A minibinder for a Paenibacillus TetR-family regulator

The starting design was a 68-residue minibinder that lay with its first and third helices against a helical surface of the target, a Paenibacillus transcriptional regulator containing a TetR C-terminal domain of the Firmicutes type.

Target sequence: MTGILLIAQIVSSYPLSVRIFEEFSRHAEFLKIMFGTNGDLSYANRYKNFLAEQMIDKFSYLQPQDEKMHIPRDYLIAYMSSANFGILMHWLESGMKQTPQQMGRIMAQIINYGPIISSGLREK

Starting binder sequence: MSEELWKELKELAERIAEAFVEELKGNPEAYKAAKRALEIIRNAPDPSNADELEGLLESMITYAMESQ

Predicted complex (target, then binder):
């Protein structure tokens, strides 16, 4: 039960993130207009606010007890929403030098280990 | 919103919602939401629906970036 299901679970999670970055690459100029330097800044602010709202629900499910949080939720949400947006915009603005598969791996590493450990600046 | 931007918004939202429907069949709540989002996107007739489609697109992008 564990071996085949574990492999299938890994593949299942990975294909969605890759598919999403593939669509981002196909619509890069639209996304730059919607979120970029020549776009309406209100779209960028709405995206960050919307990310924050989604994270509130997810974080409340993962840890319902505030006293068990090692940092306040509002700082975590502000950090994550800004970082995710910045990574997407940098990839688009720098010419999408990494493939969608590489972007999926980069996002997974940063989300799971944080920027210092995932980058190798400090050992796990 | 220009007609070109509307067509691009609708096409991007539709492709992403299709990916969600295909990849999230094993999660009944997410699958139901993805199917609903796809239906709304496909049936949207003109740019008066842009705010709703932008909201759906933002929700799907957020989910994908956070599900890793």
């Amino acid at each position: 039960m564990t071996g085949i299901l574990l492999i299938a679970q890994i593949v299942s999670s990975y294909p969605l993130s890759v598919r999403i970055f593939e669509e981002f690459s196909r619509h890069a100029e639209f996304l730059k207009i919607m979120f970029g330097t020549n776009g309406d800044l209100s779209y960028a602010n709405r995206y960050k606010n919307f990310l924050a709202e989604q994270m509130i629900d997810k974080f409340s499910y993962l840890q319902p007890q505030d006293e068990k949080m090692h940092i306040p939720r509002d700082y975590l949400i502000a950090y994550m929403s800004s970082a995710n947006f910045g990574i997407l915009m940098h990839w688009l603005e720098s010419g999408m030098k990494q493939t969608p598969q590489q972007m999926g791996r980069i996002m997974a590493q940063i989300i799971n280990y944080g920027p210092i450990i995932s980058s190798g600046l400090r050992e796990k | 919103m220009s007609e070109e931007l509307w067509k691009e918004l609708k096409e991007l939202a539709e492709r992403i919602a299709e990916a969600f429907v295909e990849e999230l069949k094993g999660n009944p709540e997410a699958y139901k939401a993805a199917k609903r989002a796809l239906e709304i996107i496909r049936n949207a007739p003109d740019p008066s629906n842009a705010d709703e489609l932008e909201g759906l697109l933002e929700s799907m992008i957020t989910y994908a970036m956070e599900s890793q």

Helix 1 ran from the target's Phe30 and His27 to its Leu16 and Ile20, with the binder's Glu22 and Glu23 forming salt bridges to target Arg19. Helix 3 covered a largely hydrophobic patch that included the target's Phe24, Tyr47, Phe50 and Leu51. Nothing was assayed, and all structures and effects on binding were computed. Each round started from the best design so far, the baseline.

Round 1. The binder's Leu12, nestled among the target's Glu23, His27, Phe30 and Leu31, was mutated to Ile. Were this adopted, the model predicted, the target would be held about equally tightly. The pose shifted, and Ile12 lost target Glu23 but kept the rest, so a different branching of the aliphatic chain seemed tolerable. Leu12 stayed.

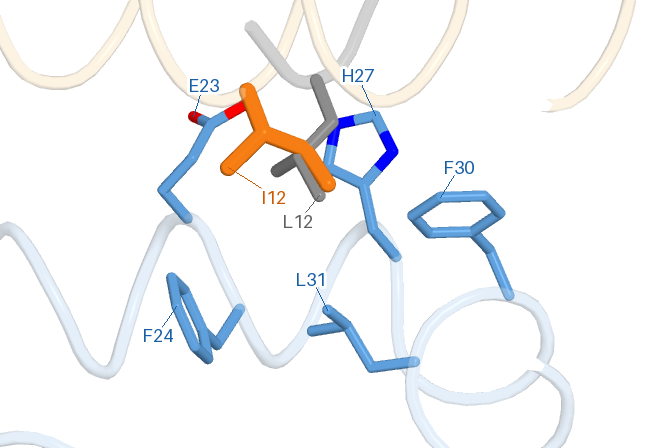
Leu12 to Ile, with the old side chain gray, the new one orange, and target Glu23, Phe24, His27, Phe30 and Leu31 blue. Here and below, any dashes link polar atoms that lie close in one sampled model; some don't hold up in repeat predictions, and the text doesn't count them.

Round 2. Ser59 to Ala removed a hydroxyl from a binder residue resting on target Phe50. The predicted verdict was a probable wash. Alanine touched the same ring, suggesting that the hydroxyl added little, and the baseline was unchanged.

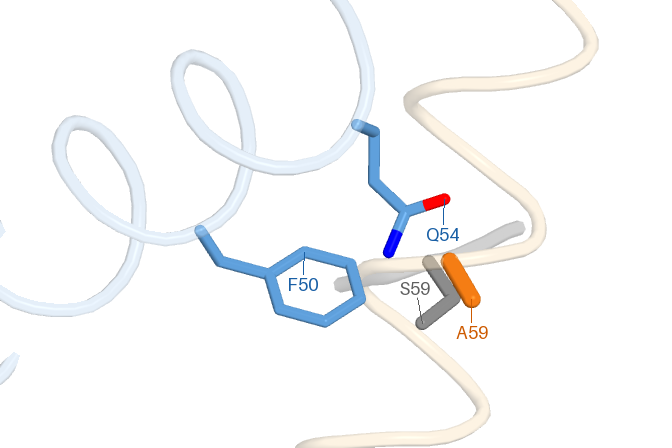
Ser59 to Ala beside target Phe50 and Gln54.

Round 3. Glu11 to Lys and Tyr63 to Lys replaced binder residues lying against target His27 and Leu16, respectively. As modeled, the pair appeared to impair binding and was dropped. The variant could not be placed reliably, leaving no contacts to interpret. A charge beside hydrophobic Leu16 was a plausible liability, but neither mutation was tested alone.

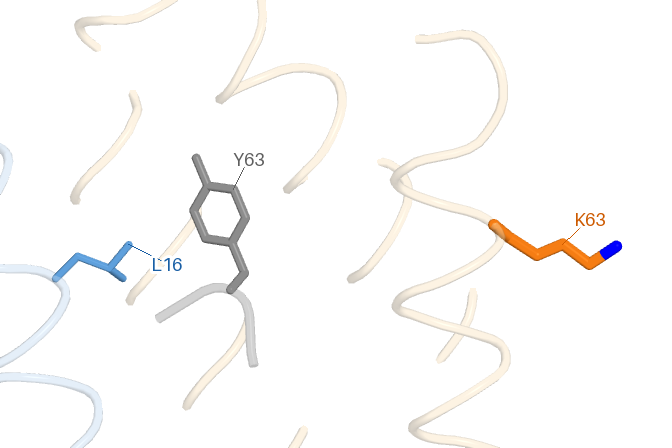
Tyr63 to Lys near target Leu16, with the variant laid onto the earlier pose.

Round 4. Glu58 to Ala was paired with Gln68 to Asn. The binder's Glu58 had leaned on target Tyr47 and Phe50, while Gln68 touched target Ser17, Met107 and Ala108 and made a backbone hydrogen bond to Asn112. Once both were introduced, the predicted interaction strengthened, and this became the baseline. In a shifted pose, Ala58 met target Phe50 and Leu51, and Asn68 hydrogen-bonded to target Ser13 and Ser17. Taking a carboxylate off a hydrophobic patch may have helped, as may the new hydrogen bonds, but their shares could not be separated.

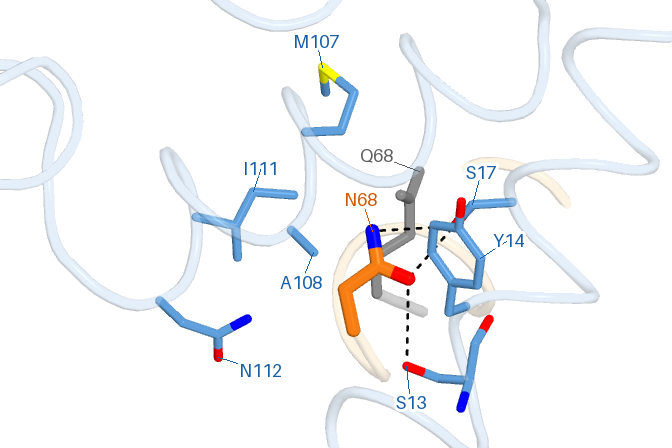
Gln68 to Asn among target residues including Ser13, Ser17, Ala108 and Asn112.

Round 5. Leu12 to Phe put a ring where the binder's leucine now touched target Glu23, His27 and Phe30. With it, the binder was expected to bind more loosely, so leucine was retained. Phe12 also reached target Phe24 and Leu31, but binder Glu8 lost its hydrogen bond to target His27, and binder Ile61 left target Ile20. The site took Leu or Ile, and the bulkier ring probably disturbed the surrounding fit.

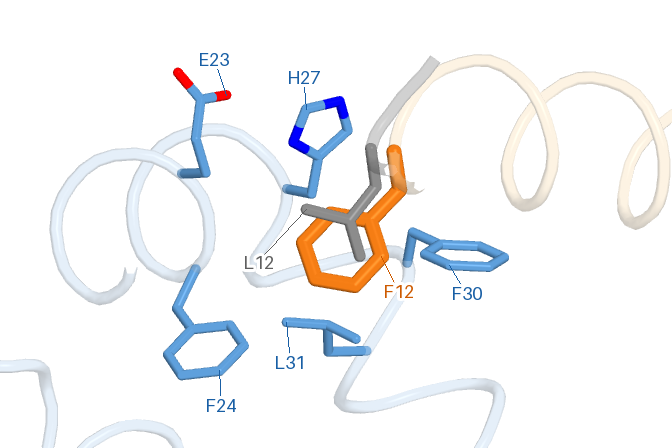
Leu12 to Phe against target Glu23, Phe24, His27, Phe30 and Leu31.

Round 6. Leu57 to Ile altered a residue in the binder's third helix that had no persistent contact with the target. With this mutation the target would be held more tightly, by prediction, and it joined the baseline. Ile57 made no consistent contact either. Elsewhere, binder Ile61 gained target Leu51 and binder Met65 gained target Met55, while some packing on target Ile20 and Phe21 disappeared. The benefit was presumably indirect, perhaps through the seating of the helix.

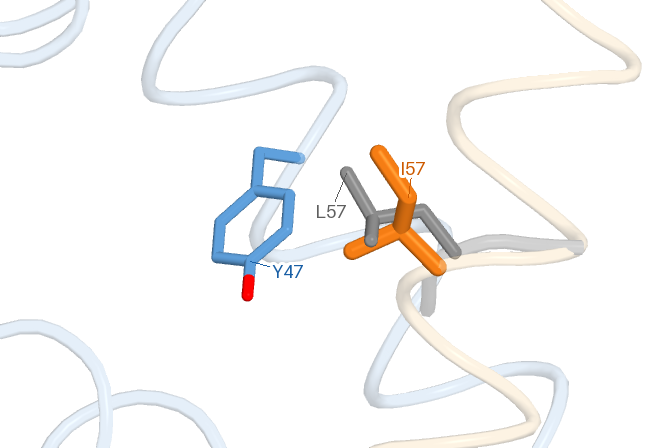
Leu57 to Ile, shown with target Tyr47.

Round 7. Ile16 to Arg and Tyr63 to Ile changed the binder's contacts with target Glu23 and Leu16, respectively. The computed verdict was a probable impairment, and a large one, so neither was kept. No trustworthy pose emerged. Arginine may have been hard to bury, or the tyrosine may have been missed, as it was also replaced in round 3.

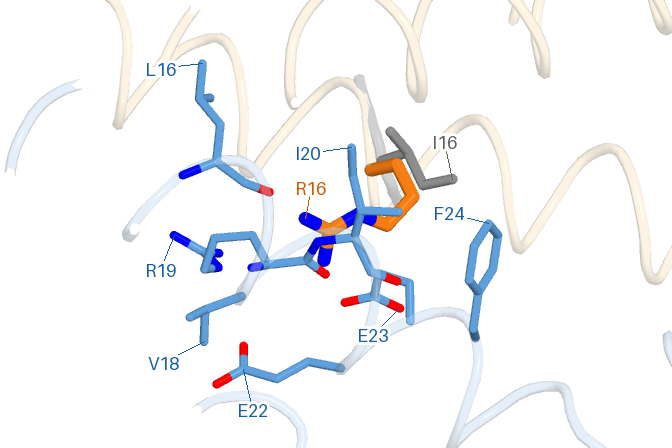
Ile16 to Arg near target Arg19, Ile20, Glu23 and Phe24, with the variant laid onto the earlier pose.

Round 8. Glu8 to Arg came with Ile61 to Val. The binder's Glu8 had hydrogen-bonded to target His27 and touched Phe30, while Ile61 sat among target Ile20, Phe24, Tyr47 and Leu51. The modeled pair appeared to enhance binding greatly and became the baseline. Arg8 kept only Phe30, and Val61 kept all but Tyr47, which binder Ile57 picked up. The binder's Leu9 and Leu12 also reached target Met34 and Leu31, respectively. The smaller valine may have let both helices settle, though the charge reversal could have contributed.

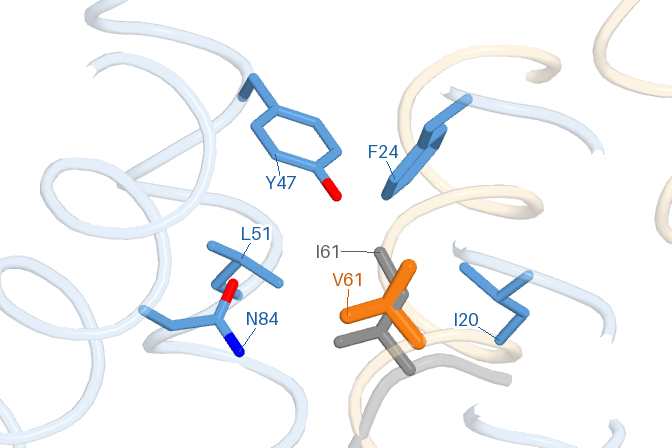
Ile61 to Val amid target Ile20, Phe24, Tyr47, Leu51 and Asn84.

Round 9. Glu54 to Leu replaced a binder residue that touched target Met34 and Phe50 and formed a salt bridge with Arg46. Once leucine was in place, the computed interaction strengthened, and the mutation was carried forward. Leu54 gave up the salt bridge, kept Met34 and Phe50, and added target Phe35. Filling this hydrophobic corner was apparently worth more than the ion pair.

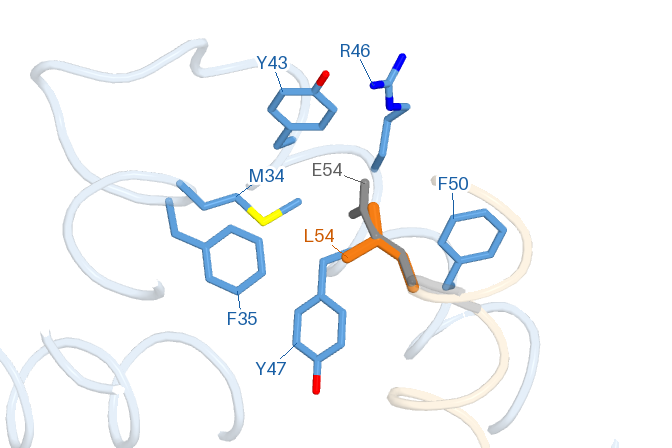
Leu54 replacing Glu, with target residues including Met34, Phe35, Arg46 and Phe50.

Round 10. Met65 to Phe and Asn68 to Tyr made the binder's C-terminal end more aromatic. Met65 had touched target Met55 and Ile111, and Asn68 had made backbone hydrogen bonds with target Ser13. This variant was predicted to bind much as before and was not adopted. Phe65 reached target Ser17, Phe21, Met107 and Ile111, while Tyr68 exchanged the bonds to Ser13 for contact with Ile111. Added packing may have offset lost hydrogen bonding.

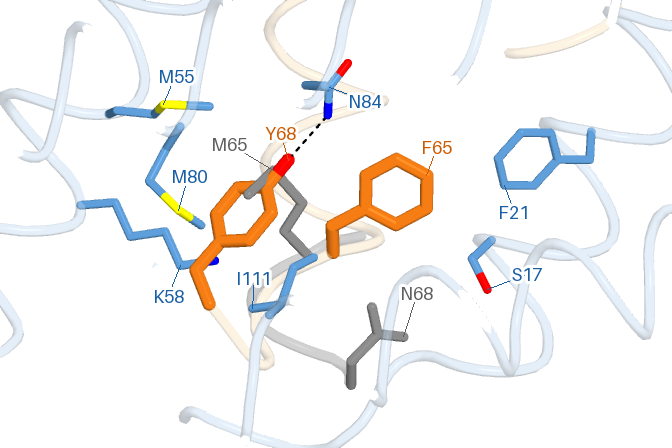
Met65 to Phe and Asn68 to Tyr, with target residues including Ser17, Phe21, Met55 and Ile111.

Round 11. Ala19 to Trp was combined with Val61 to Ile. The binder's Ala19 had rested on target Arg19, and Val61 on target Ile20, Phe24 and Leu51. Were these adopted, the model indicated, the target would be held far more weakly, so the baseline stood. Trp19 hydrogen-bonded to target Glu23, but binder Glu22 lost its salt bridge to Arg19. Ile61 traded Leu51 for target Tyr47, which binder Ile57 no longer reached. That partly reversed round 8 and hinted at a preference for valine, although excess bulk at either position could have been responsible.

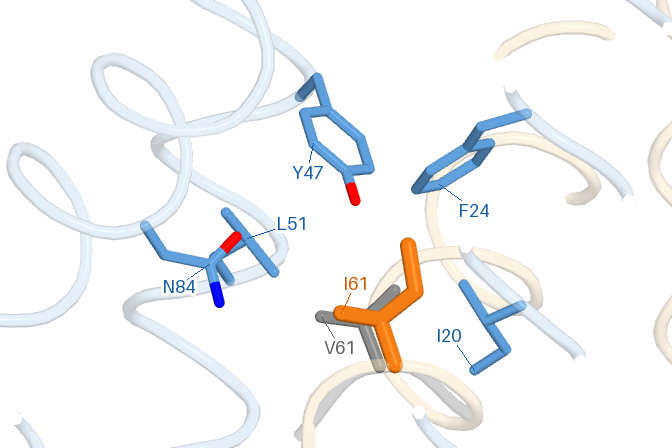
Val61 to Ile amid target Ile20, Phe24, Tyr47, Leu51 and Asn84.

Round 12. Ile16 to Leu reshaped a binder side chain lying against target Glu23. The prediction was a probable wash, and Ile16 remained. Leucine added contact with target Ile20, while binder Arg15 lost both its salt bridge to target Glu23 and its unfavorable proximity to target Arg26. These changes may have roughly canceled.

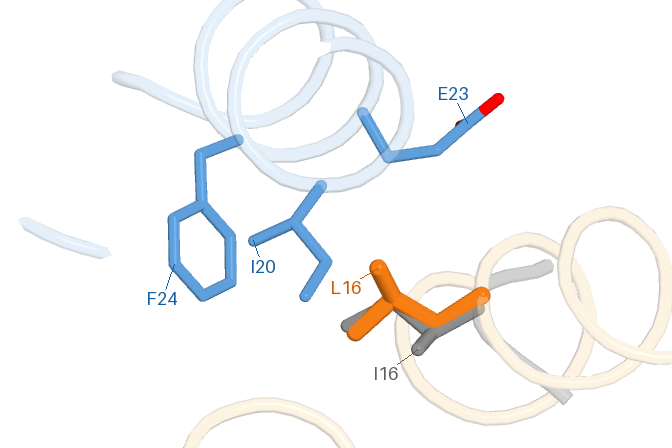
Ile16 to Leu beside target Ile20, Glu23 and Phe24.

Round 13. Ala58 to Lys lengthened a binder residue seated against target Tyr47, Phe50 and Leu51. In the model this appeared to impair binding severely, and alanine was kept. The binder shifted, with its lysine now against target Ala44 and Ser81 and its Leu9 parted from target Met34. Together with round 4, this suggested that the patch suited a small nonpolar residue better than a long one of either charge.

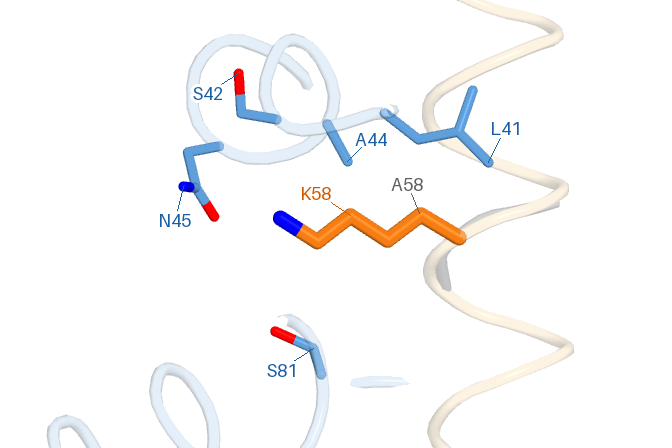
Ala58 to Lys near target residues including Ala44 and Ser81, with the old binder laid onto the new pose.

Round 14. Arg8 to Gln and Ala19 to Val changed binder residues touching target Phe30 and Arg19, respectively. With both introduced, the predicted interaction persisted essentially unaltered, and neither was taken forward. Each new residue kept its predecessor's partner. Unless opposing effects canceled, position 8 did not need a positive charge, and position 19 had room for a modest increase in size.

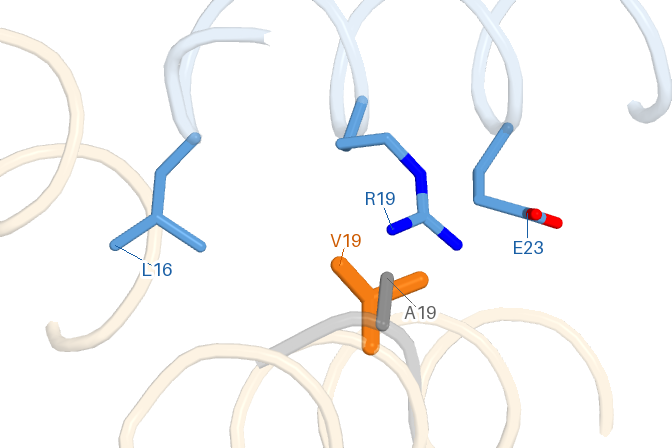
Ala19 to Val beside target Leu16, Arg19 and Glu23.

Round 15. The binder received Glu23 to Arg and Gly55 to Leu. Its Glu23 had lain on target Leu16 and formed a salt bridge with Arg19, while Gly55 only grazed target Phe50 and Gln54. This variant was expected to bind far more loosely and was set aside. It took a different pose, with Arg23 pairing with the target's own Glu23 close to the like-charged Arg26, and Leu55 against target Arg46 and Phe50. Repulsion from Arg19, new bulk at position 55, or both could have displaced it.

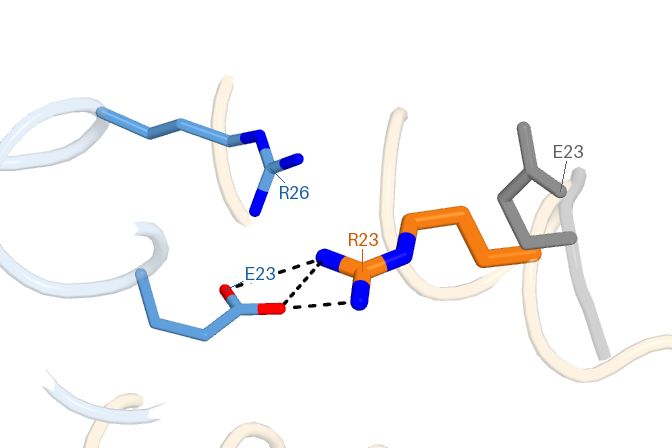
Binder Glu23 to Arg near target Glu23 and Arg26, with the old binder laid onto the new pose.

Round 16. Glu11 to Gln neutralized a binder residue that just brushed target His27. Were it adopted, the target would be held about as tightly, according to the model. Gln11 remained just as marginal, so the negative charge probably mattered little. The baseline kept Glu11.

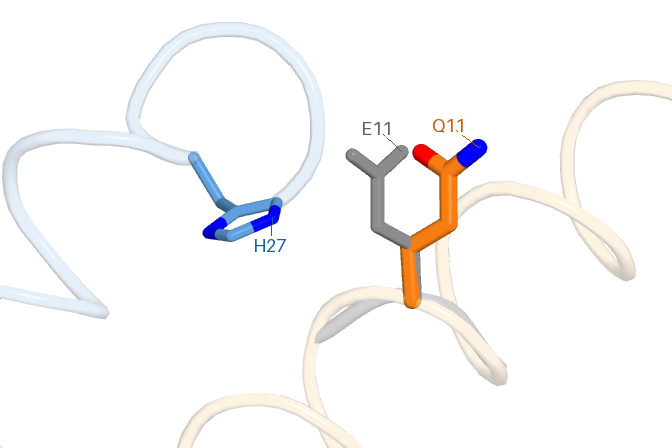
Glu11 to Gln beside target His27.

Round 17. Met60 to Gln put an amide at a binder position in only glancing contact with target Ile20. The computed result was a probable wash, and Met60 stayed. Glutamine likewise hardly reached Ile20, suggesting that this position contributed little to the interface.

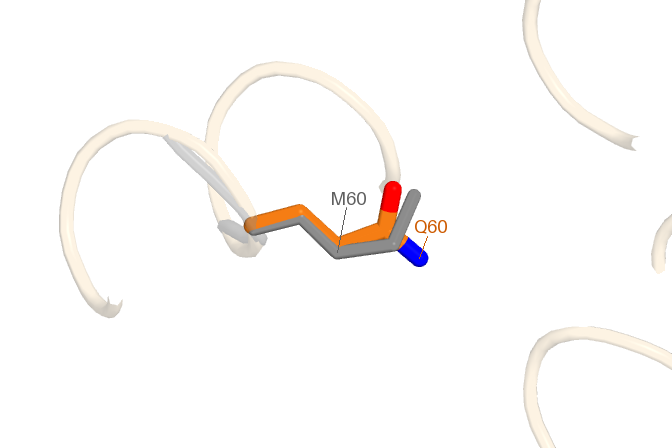
Met60 to Gln, with no target residue close enough to be drawn.

The best design was the baseline established in round 9, which was predicted to bind far better than the start. It carried Glu8 to Arg, Glu54 to Leu, Leu57 to Ile, Glu58 to Ala, Ile61 to Val and Gln68 to Asn.

Final binder sequence: MSEELWKRLKELAERIAEAFVEELKGNPEAYKAAKRALEIIRNAPDPSNADELLGLIASMVTYAMESN

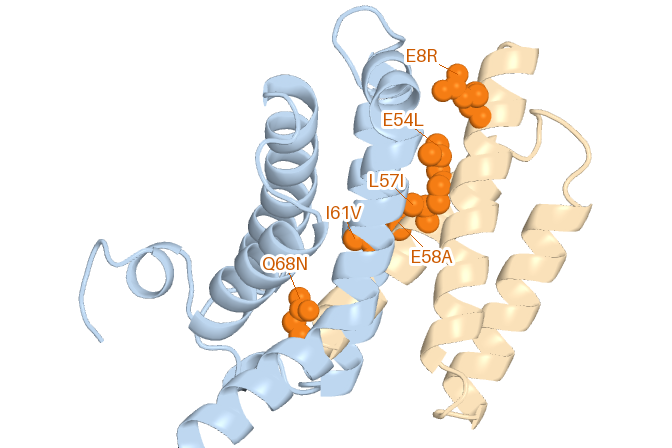
The final complex, with the target pale blue, the binder pale orange, and side chains that differ from the start as orange spheres.

The predictions favored a binder whose third helix presented a closely fitted hydrophobic face. That meant leucine at position 54 against target Met34, Phe35 and Phe50, isoleucine at 57 beside target Tyr47, and a small alanine at 58 against target Tyr47, Phe50 and Leu51. Valine at 61, facing target Ile20, Phe24 and Leu51, and asparagine at 68, near target Ser13, also belonged to the favored design, though both were tested only in pairs.

On helix 1, the predictions favored Leu or Ile at position 12 beside target His27 and Phe30, accepted either at 16, and supported keeping acids at 22 and 23 opposite target Arg19. Binder positions 11, 59 and 60 tolerated mild changes without benefit. The clearest things to avoid were lysine at 58 and phenylalanine at 12. Paired mutations also cast doubt on arginine at 16 or 23, tryptophan at 19, leucine at 55, and the loss of the binder's Tyr63 from target Leu16.